Recognition of a DUF5753 protein by a minibinder

The target was a DUF5753 domain-containing protein from Pseudonocardiaceae. Its site combined an exposed strand (Gly126 to Leu128, followed by Asp130), a hydrophobic surface around Leu107 and Phe119, and an arginine-rich helix. All structures and binding outcomes here were computed by a model, and none was measured experimentally.

Target sequence: MIPGLLQTEAYARAVHVLARHMTEPAGVDRKVSVRMRRQQRLTAEQDSLEFHAVISEAALRRIADTDLAEEQLRHLLAMAERPNVSVRVLPFRTGLHESMSGSFVLLDFAPEVSLPVAFQEYAVGGHLVDDQDVVAELSTLFDHLGRQSLDDEEAARLIANMLKRTR

Starting binder, 85 residues: SARKLGSITMKREDKEGREREVEIEITDETVVVRVDGEVKLEKPLEEVTIESLKEDLRRIAPGLTPSAVEQIAYYAQVLWDMLGL

In silico complex, binder last:
Amino acid sequence: MIPGLLQTEAYARAVHVLARHMTEPAGVDRKVSVRMRRQQRLTAEQDSLEFHAVISEAALRRIADTDLAEEQLRHLLAMAERPNVSVRVLPFRTGLHESMSGSFVLLDFAPEVSLPVAFQEYAVGGHLVDDQDVVAELSTLFDHLGRQSLDDEEAARLIANMLKRTR
Amino acid sequence: SARKLGSITMKREDKEGREREVEIEITDETVVVRVDGEVKLEKPLEEVTIESLKEDLRRIAPGLTPSAVEQIAYYAQVLWDMLGL
Repeated sequence: MIPGLLQTEAYARAVHVLARHMTEPAGVDRKVSVRMRRQQRLTAEQDSLEFHAVISEAALRRIADTDLAEEQLRHLLAMAERPNVSVRVLPFRTGLHESMSGSFVLLDFAPEVSLPVAFQEYAVGGHLVDDQDVVAELSTLFDHLGRQSLDDEEAARLIANMLKRTR
Repeated sequence: SARKLGSITMKREDKEGREREVEIEITDETVVVRVDGEVKLEKPLEEVTIESLKEDLRRIAPGLTPSAVEQIAYYAQVLWDMLGL
């Protein structure tokens, strides 16, 4: 799943419909619209808060063949240009930790505010974790991607190449 | 049908030095608080504020330190913001 913080409204709607069909259409639109506005406020209003996102390559490939691809991939590139947002891609390769089954976001606060936390993405919403052993494992994975030439710049290049093929 | 929107699980030492696990689960209708896996609170989502959550935590988990109550409430606010509530 693409992290909810980085989703377009169209993608968020599509994920809500596919993952759940118990919500009436009007109810889905309201929840999606509220989330998109609040998530945008969070990234804009907490300039001292840094976001380190890992997006699974599987999630990117799933969207690349859909009508959602161009808008979503452009949005990812735009968010990755923000000074407080880092985006890396988790490749299909095996041998990494169990958490590799999904996308996640590390939230780094100013030291006087809080220790870092992780938000693990689900089909709808997610789970916030403050267990420092879990945060450290995910932080190690994020850093490892950078050391393996799977850093922010390589993630942006991969997304830009996928965007070119959707045109 | 209440739908889970998000949750946070936190471990904090109580006043006796014992580890307590607090989980706050948010659905589209309710906030549910579990302490050591047992449901201790279920309130309509619209009735919960950060301040009411602190009061409730002091009541349902009286062993928590004041510092733990504040930290749990702070991360609950982060969760609310991530979910757009």

The binder paired its first strand with the target's strand and laid its second helix across the hydrophobic surface. Each step edited the best design so far and was compared with it.

The first step was Y75N+L79Y+G84D+L85W. Binder Tyr75 had touched target Ser114, Val117 and Asp130, binder Leu79 had rested on target Leu128, and the last two residues had grazed the arginine-rich helix. Computed binding fell sharply. No reliable pose emerged, so the cause remained unclear.

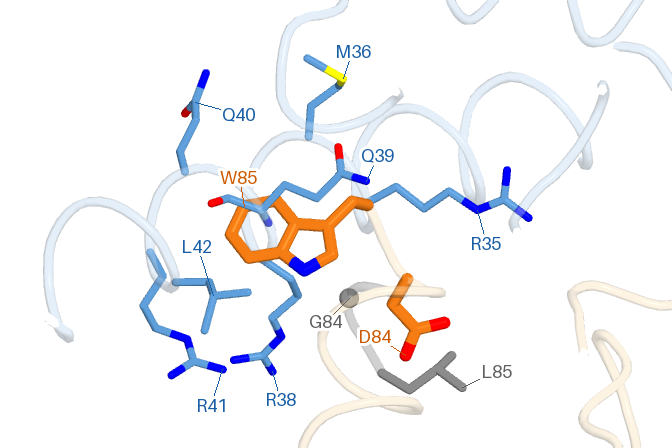
L85W and G84D near target Arg35 and Arg38, with old side chains gray, new ones orange and target residues blue. Dashes in these pictures mark polar contacts in a single prediction; only those that persist from model to model count as bonds in the text.

Next came R3E+T9S+Y75E+M82F. Besides Tyr75, this replaced binder Arg3, near target Arg20; Thr9, skimming the target strand; and Met82, against target Leu107 and Phe119. The set was predicted to be deleterious. Glu3 formed a salt bridge with target Arg20 and Phe82 reached more hydrophobic residues, but Glu75 lay beside target Asp130, where repulsion may have outweighed both.

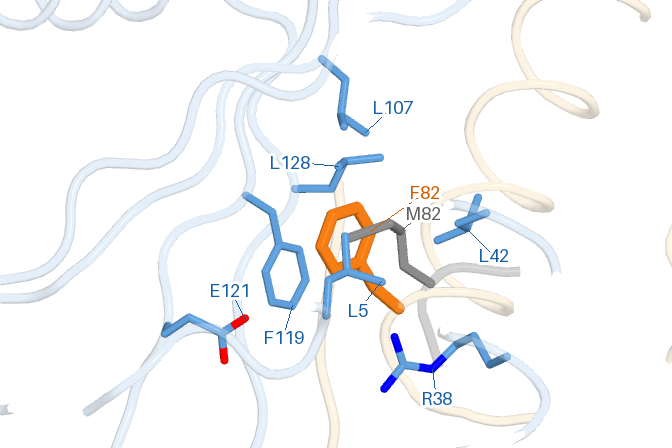
M82F among target Leu5, Leu42, Leu107 and Phe119.

R3E+M10F+M82F repeated two of those edits and changed binder Met10, which had brushed target Asp130. The predicted loss was large. The binder could not be placed confidently; a bulky ring on the pairing strand was a possible cause, but was never tested alone.

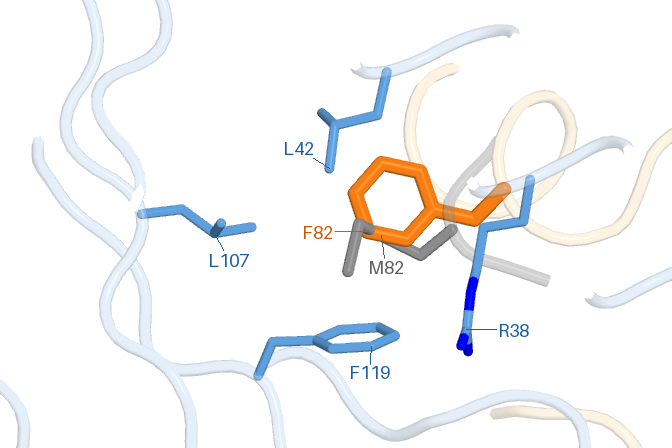
M82F with target Arg38, Leu42, Leu107 and Phe119.

G6N+T9W+Y75S altered binder Gly6 and Thr9, both lightly touching the target strand, and Tyr75, hydrogen-bonded to target Ser114. The variant was far inferior by the score. Without a dependable pose, no single edit could be blamed.

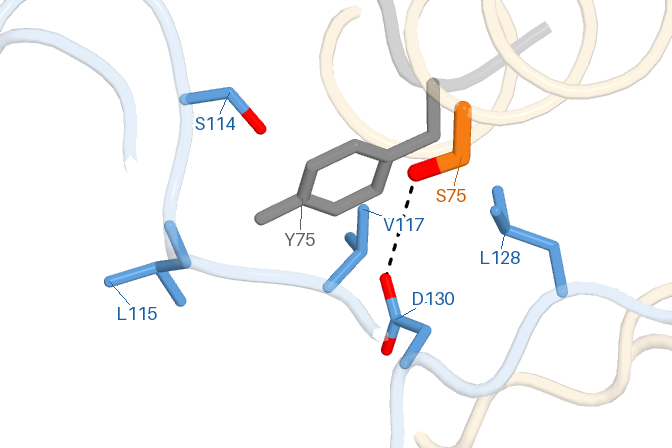
Y75S near target Ser114, Val117 and Asp130.

In S1I+L5N+G84Y, binder Ser1 had lacked a steady partner, Leu5 had skimmed target Val124 to Gly126, and Gly84 had grazed target Val34 and Arg35. Computed binding went down steeply. The pose was too uncertain to show why.

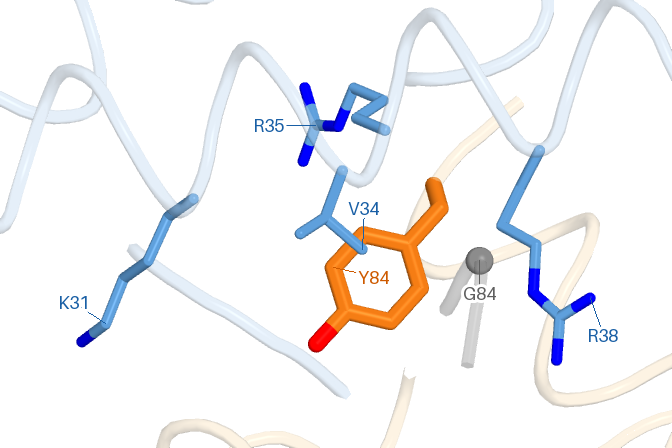
G84Y beside target Val34, Arg35 and Arg38.

K4I changed a binder loop lysine in faint contact with target Val124. It was predicted to be deleterious. Ile4 made no lasting contact, too small a difference to explain the result.

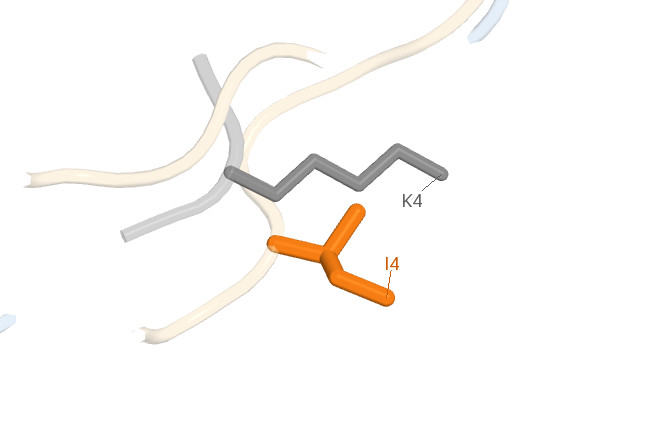
K4I, with no target residue near enough to draw.

T9I replaced the binder threonine lying loosely over target His127, Leu128 and Asp130. It was predicted to be neutral, and the starting design remained the best so far. Ile9 only brushed Asp130, suggesting that neither side chain contributed much in this setting.

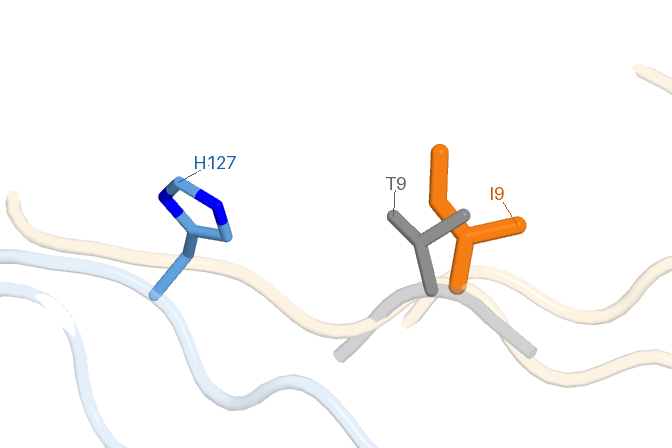
T9I beside target His127.

Y75N, now alone, removed the binder helix ring that had lain against target Val117 and Asp130 and hydrogen-bonded to Ser114. Computed binding went up, and the edit was carried forward. Asn75 hydrogen-bonded to Asp130, and the pose shifted, bringing binder Tyr74, Val78 and Trp80 against target Ser114, Leu42 and Met36, respectively. A small neutral donor probably suited the carboxylate and let the helix resettle. The same edit had been in the first step, where its companions evidently masked its value.

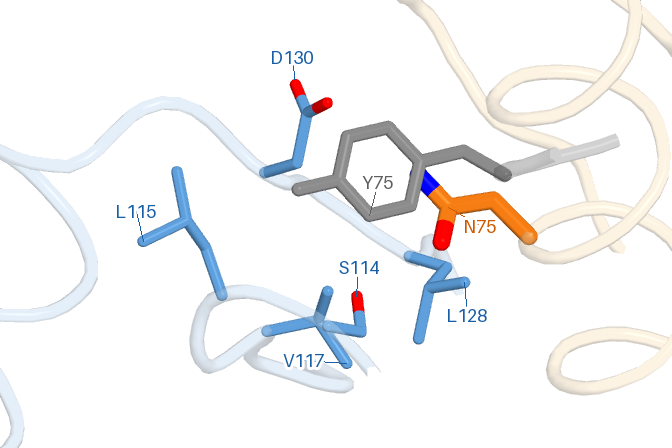
Y75N with target Ser114, Val117, Leu128 and Asp130.

R3I+T9I+D28T+W80F followed. Binder Arg3 had touched target Ala19, Thr9 had skimmed the target strand, Asp28 had formed a salt bridge with target Arg20, and Trp80 had met target Met36 and Gln39. Computed binding was about unchanged, and the set was not kept. Positions 3 and 28 lost their partners while Phe80 found target Arg38, so the lost contacts were perhaps minor or compensated.

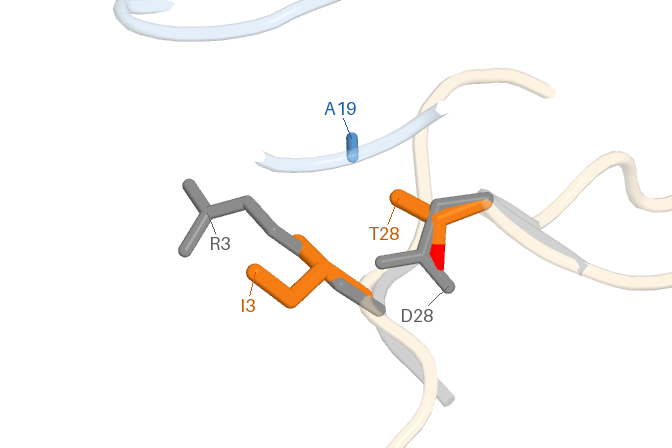
R3I and D28T near target Ala19, with the old binder laid onto the new pose.

V78Y enlarged a binder helix valine seated on target Leu42 and Leu128. The result was a large predicted loss. Tyr78 reached target Leu5, Leu107 and Leu128, and strand pairing lengthened, but the pose shifted and binder Tyr74, Trp80 and Asp81 each lost a contact. The ring was probably too large for the helix to keep its seat.

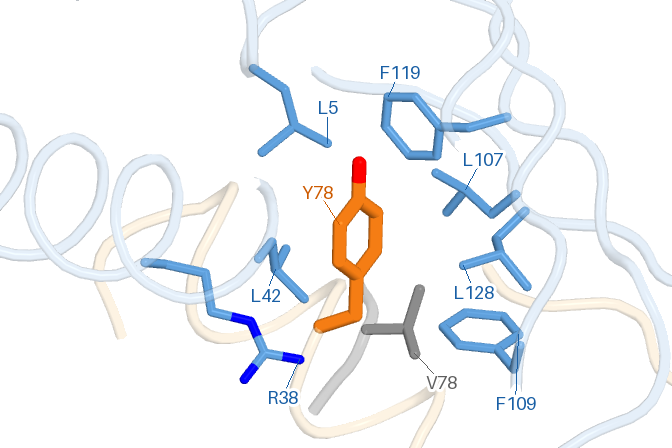
V78Y among target Leu5, Leu42, Leu107 and Leu128.

In S7L+M10G+L85Q, binder Ser7 had hydrogen-bonded to target His127 and the strand backbone, Met10 had rested on target Asp130, and Leu85 had made a backbone hydrogen bond with target Arg35. The set was predicted to be neutral and was left behind. Leu7 preserved the backbone pairing, which needs no particular side chain, and Gln85 bonded to target Arg38. In the shifted pose, new strand contacts from binder Thr9 may have offset lost helix contacts.

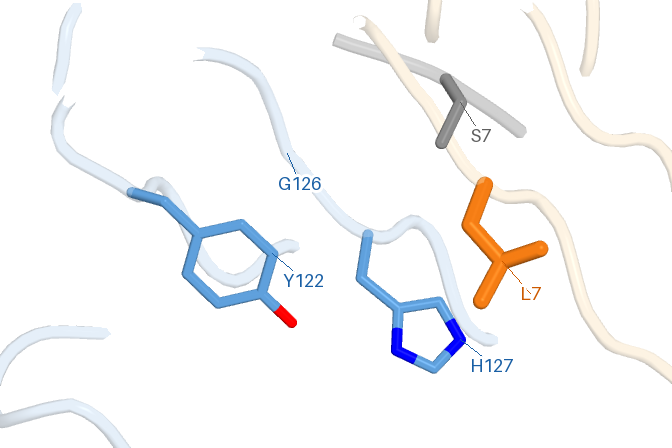
S7L beside target Gly126 and His127.

I8M+T9I+W80F changed binder Ile8, on target Leu128; Thr9, loosely over the same strand; and Trp80, on target Met36 and Gln39. The variant was superior by the score and became the best design so far. Met8 held Leu128, Ile9 settled on target His127, and Phe80 only grazed target Arg38, which gained a salt bridge from binder Asp81. Since T9I and W80F had appeared in a neutral set, flexible Met8 may have mattered, although no variant isolated it.

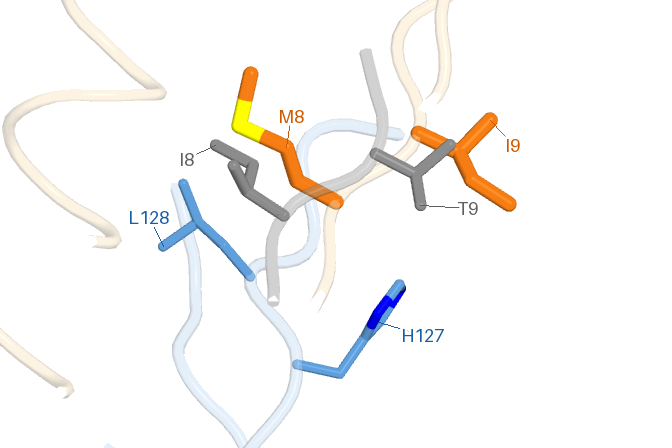
T9I and I8M against target His127 and Leu128.

N75L+D81N+L85D replaced binder Asn75, bonded to target Asp130, and binder Asp81 and Leu85, both bonded to target Arg38. Computed binding went down. The pose shifted, Leu75 met target Phe109 and Val117, and the other two made only glancing contacts. New hydrophobic contact apparently did not repay the lost polar bonds.

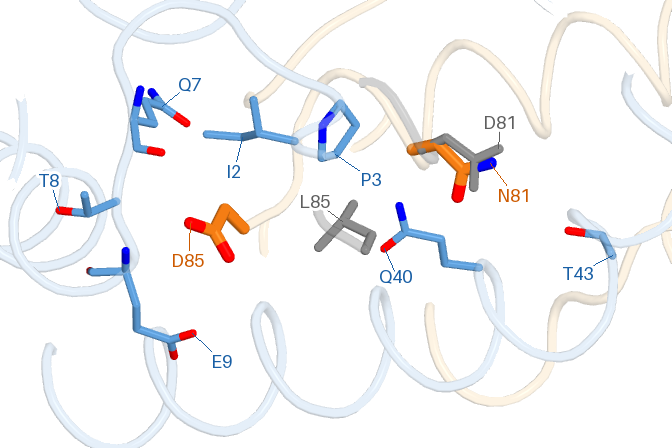
L85D and D81N near target Ile2, Gln7 and Gln40, with the old binder laid onto the new pose.

In E55A+Q77R+V78T, binder Glu55 had lacked a steady partner, Gln77 had brushed target Arg38, and Val78 had sat on target Leu128. The predicted effect was neutral, and nothing was retained. Thr78, similar in shape to valine, kept the Leu128 contact. Arg77 approached the like charge of target Arg41, but any cost was small or offset.

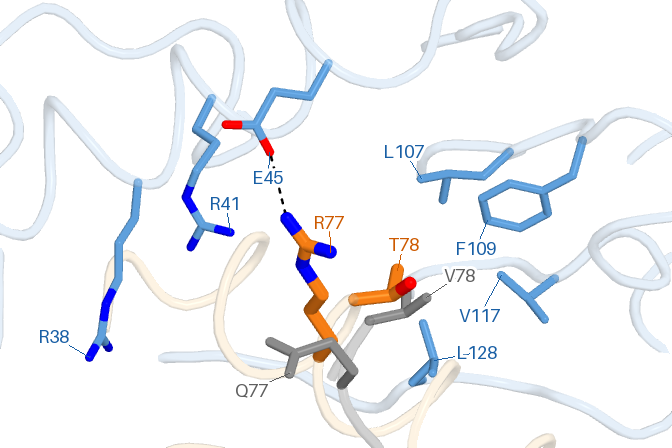
V78T and Q77R near target Arg38, Arg41 and Leu128.

R3P+V78A+L79F+D81T altered binder Arg3, against target Ala19 and Arg20; Val78 and Leu79, both on target Leu128; and Asp81, paired with target Arg38. The variant was inferior by the score. Phe79 kept its predecessor's partners, but Pro3 disengaged, Ala78 traded Leu128 for target Leu42, and Thr81 could form no salt bridge. Any of these losses could have contributed.

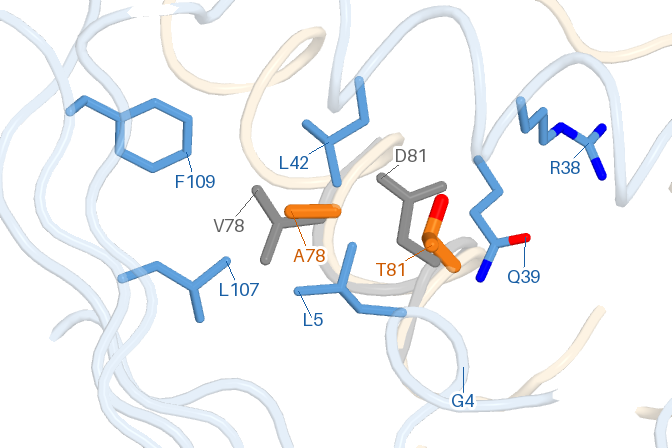
D81T and V78A near target Arg38, Gln39 and Leu42, with the old binder laid onto the new pose.

Next was E46K+Y74H+V78T+L85V. Binder Glu46 had made no steady contact, Tyr74 had lain on target Phe109, Val113 and Ser114, Val78 had touched target Leu128, and Leu85 had bonded to target Arg38. The set was predicted to be beneficial and was carried forward. His74 kept the same partners, while Thr78 held Leu128 and hydrogen-bonded to target Arg41. Lys46 and Val85 made only light contacts, but a shifted pose gave binder Val48 a backbone hydrogen bond with target Arg30. Better engagement of the arginine-rich helix was a plausible reason, though V78T had earlier belonged to a neutral set and could not take sole credit.

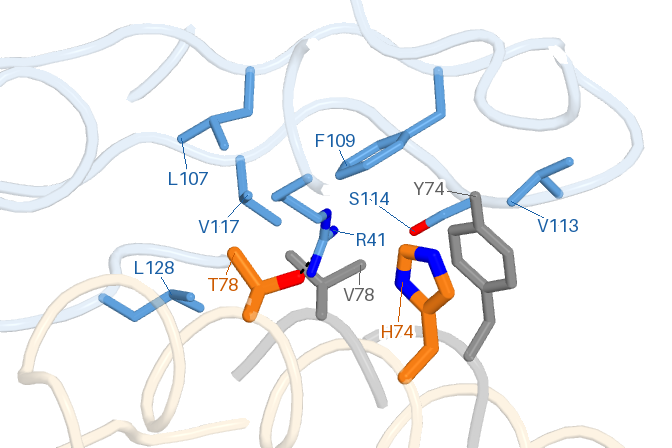
Y74H and V78T with target Arg41, Phe109, Val113 and Leu128.

K46L+N75L+L83F replaced binder Lys46, grazing target Glu24 and Arg30; Asn75, bonded to target Asp130; and Leu83, on target Phe119 and Gly125. Computed binding dropped greatly. All three new side chains found contacts, but the hydrogen bonds from binder positions 75 and 48 disappeared. Covering Asp130 with leucine was probably costly, and Phe83 may have added crowding.

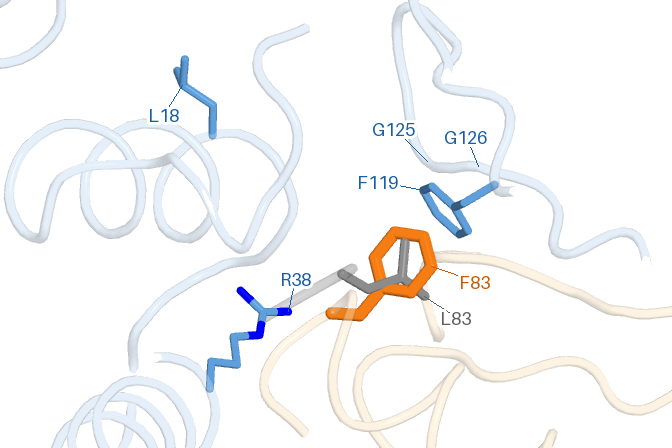
L83F near target Phe119, Gly125 and Gly126.

M8I+K46S+H74L+N75Y changed binder Met8, on target Leu128; the lightly engaged Lys46; His74, on target Phe109, Val113 and Ser114; and Asn75, bonded to target Asp130. The predicted loss was large. Ile8 kept Leu128, Ser46 had no steady partner, Leu74 retained only Phe109, and Tyr75 resumed its original contacts. The pose shifted and several strand contacts were lost, consistent with the earlier preference for Asn75, although the other edits could have shared the blame.

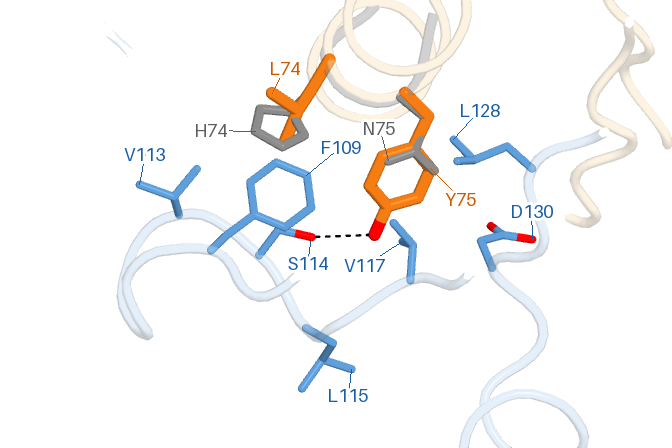
N75Y and H74L near target Phe109, Ser114 and Asp130, with the old binder laid onto the new pose.

The best design overall carried I8M+T9I+E46K+Y74H+Y75N+V78T+W80F+L85V. It was far superior to the start by the score, and its interface was predicted with confidence.

Final sequence: SARKLGSMIMKREDKEGREREVEIEITDETVVVRVDGEVKLEKPLKEVTIESLKEDLRRIAPGLTPSAVEQIAHNAQTLFDMLGV

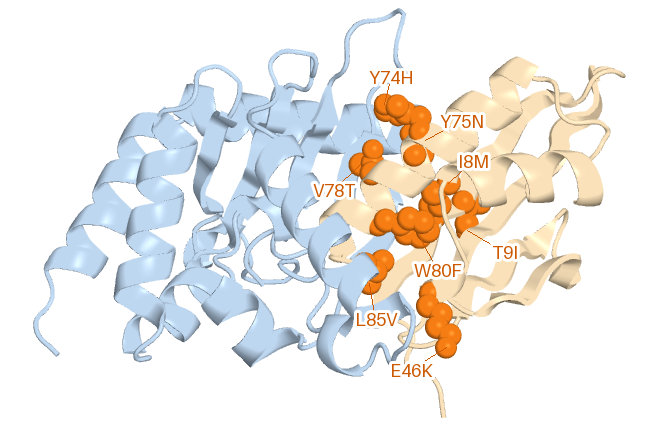
The final complex, with the target pale blue, the binder pale orange and side chains differing from the start as orange spheres.

The predictions favored a binder strand paired through positions 5 and 7 with the backbone of target Gly126 and Leu128. Nonpolar side chains at binder positions 8 to 10 covered that stretch, and Arg12 formed a salt bridge with target Asp130. On the binder helix, hydrophobic Leu79, Met82 and Leu83 gathered around target Phe119, and a ring at position 74 met the target's Phe109 loop. Compact Thr78, acidic Asp81 and the loop backbone at binder positions 45 and 48 engaged the target's arginines. The clearest preference, and the only gain traced to one edit, was for asparagine at 75 as a hydrogen-bond donor to target Asp130. The predictions disfavored tyrosine at 78 and isoleucine at 4 and, less certainly because edits were combined, glutamate or leucine at 75, loss of the acid at 81, and aromatic bulk at 9, 10 or the binder's tail.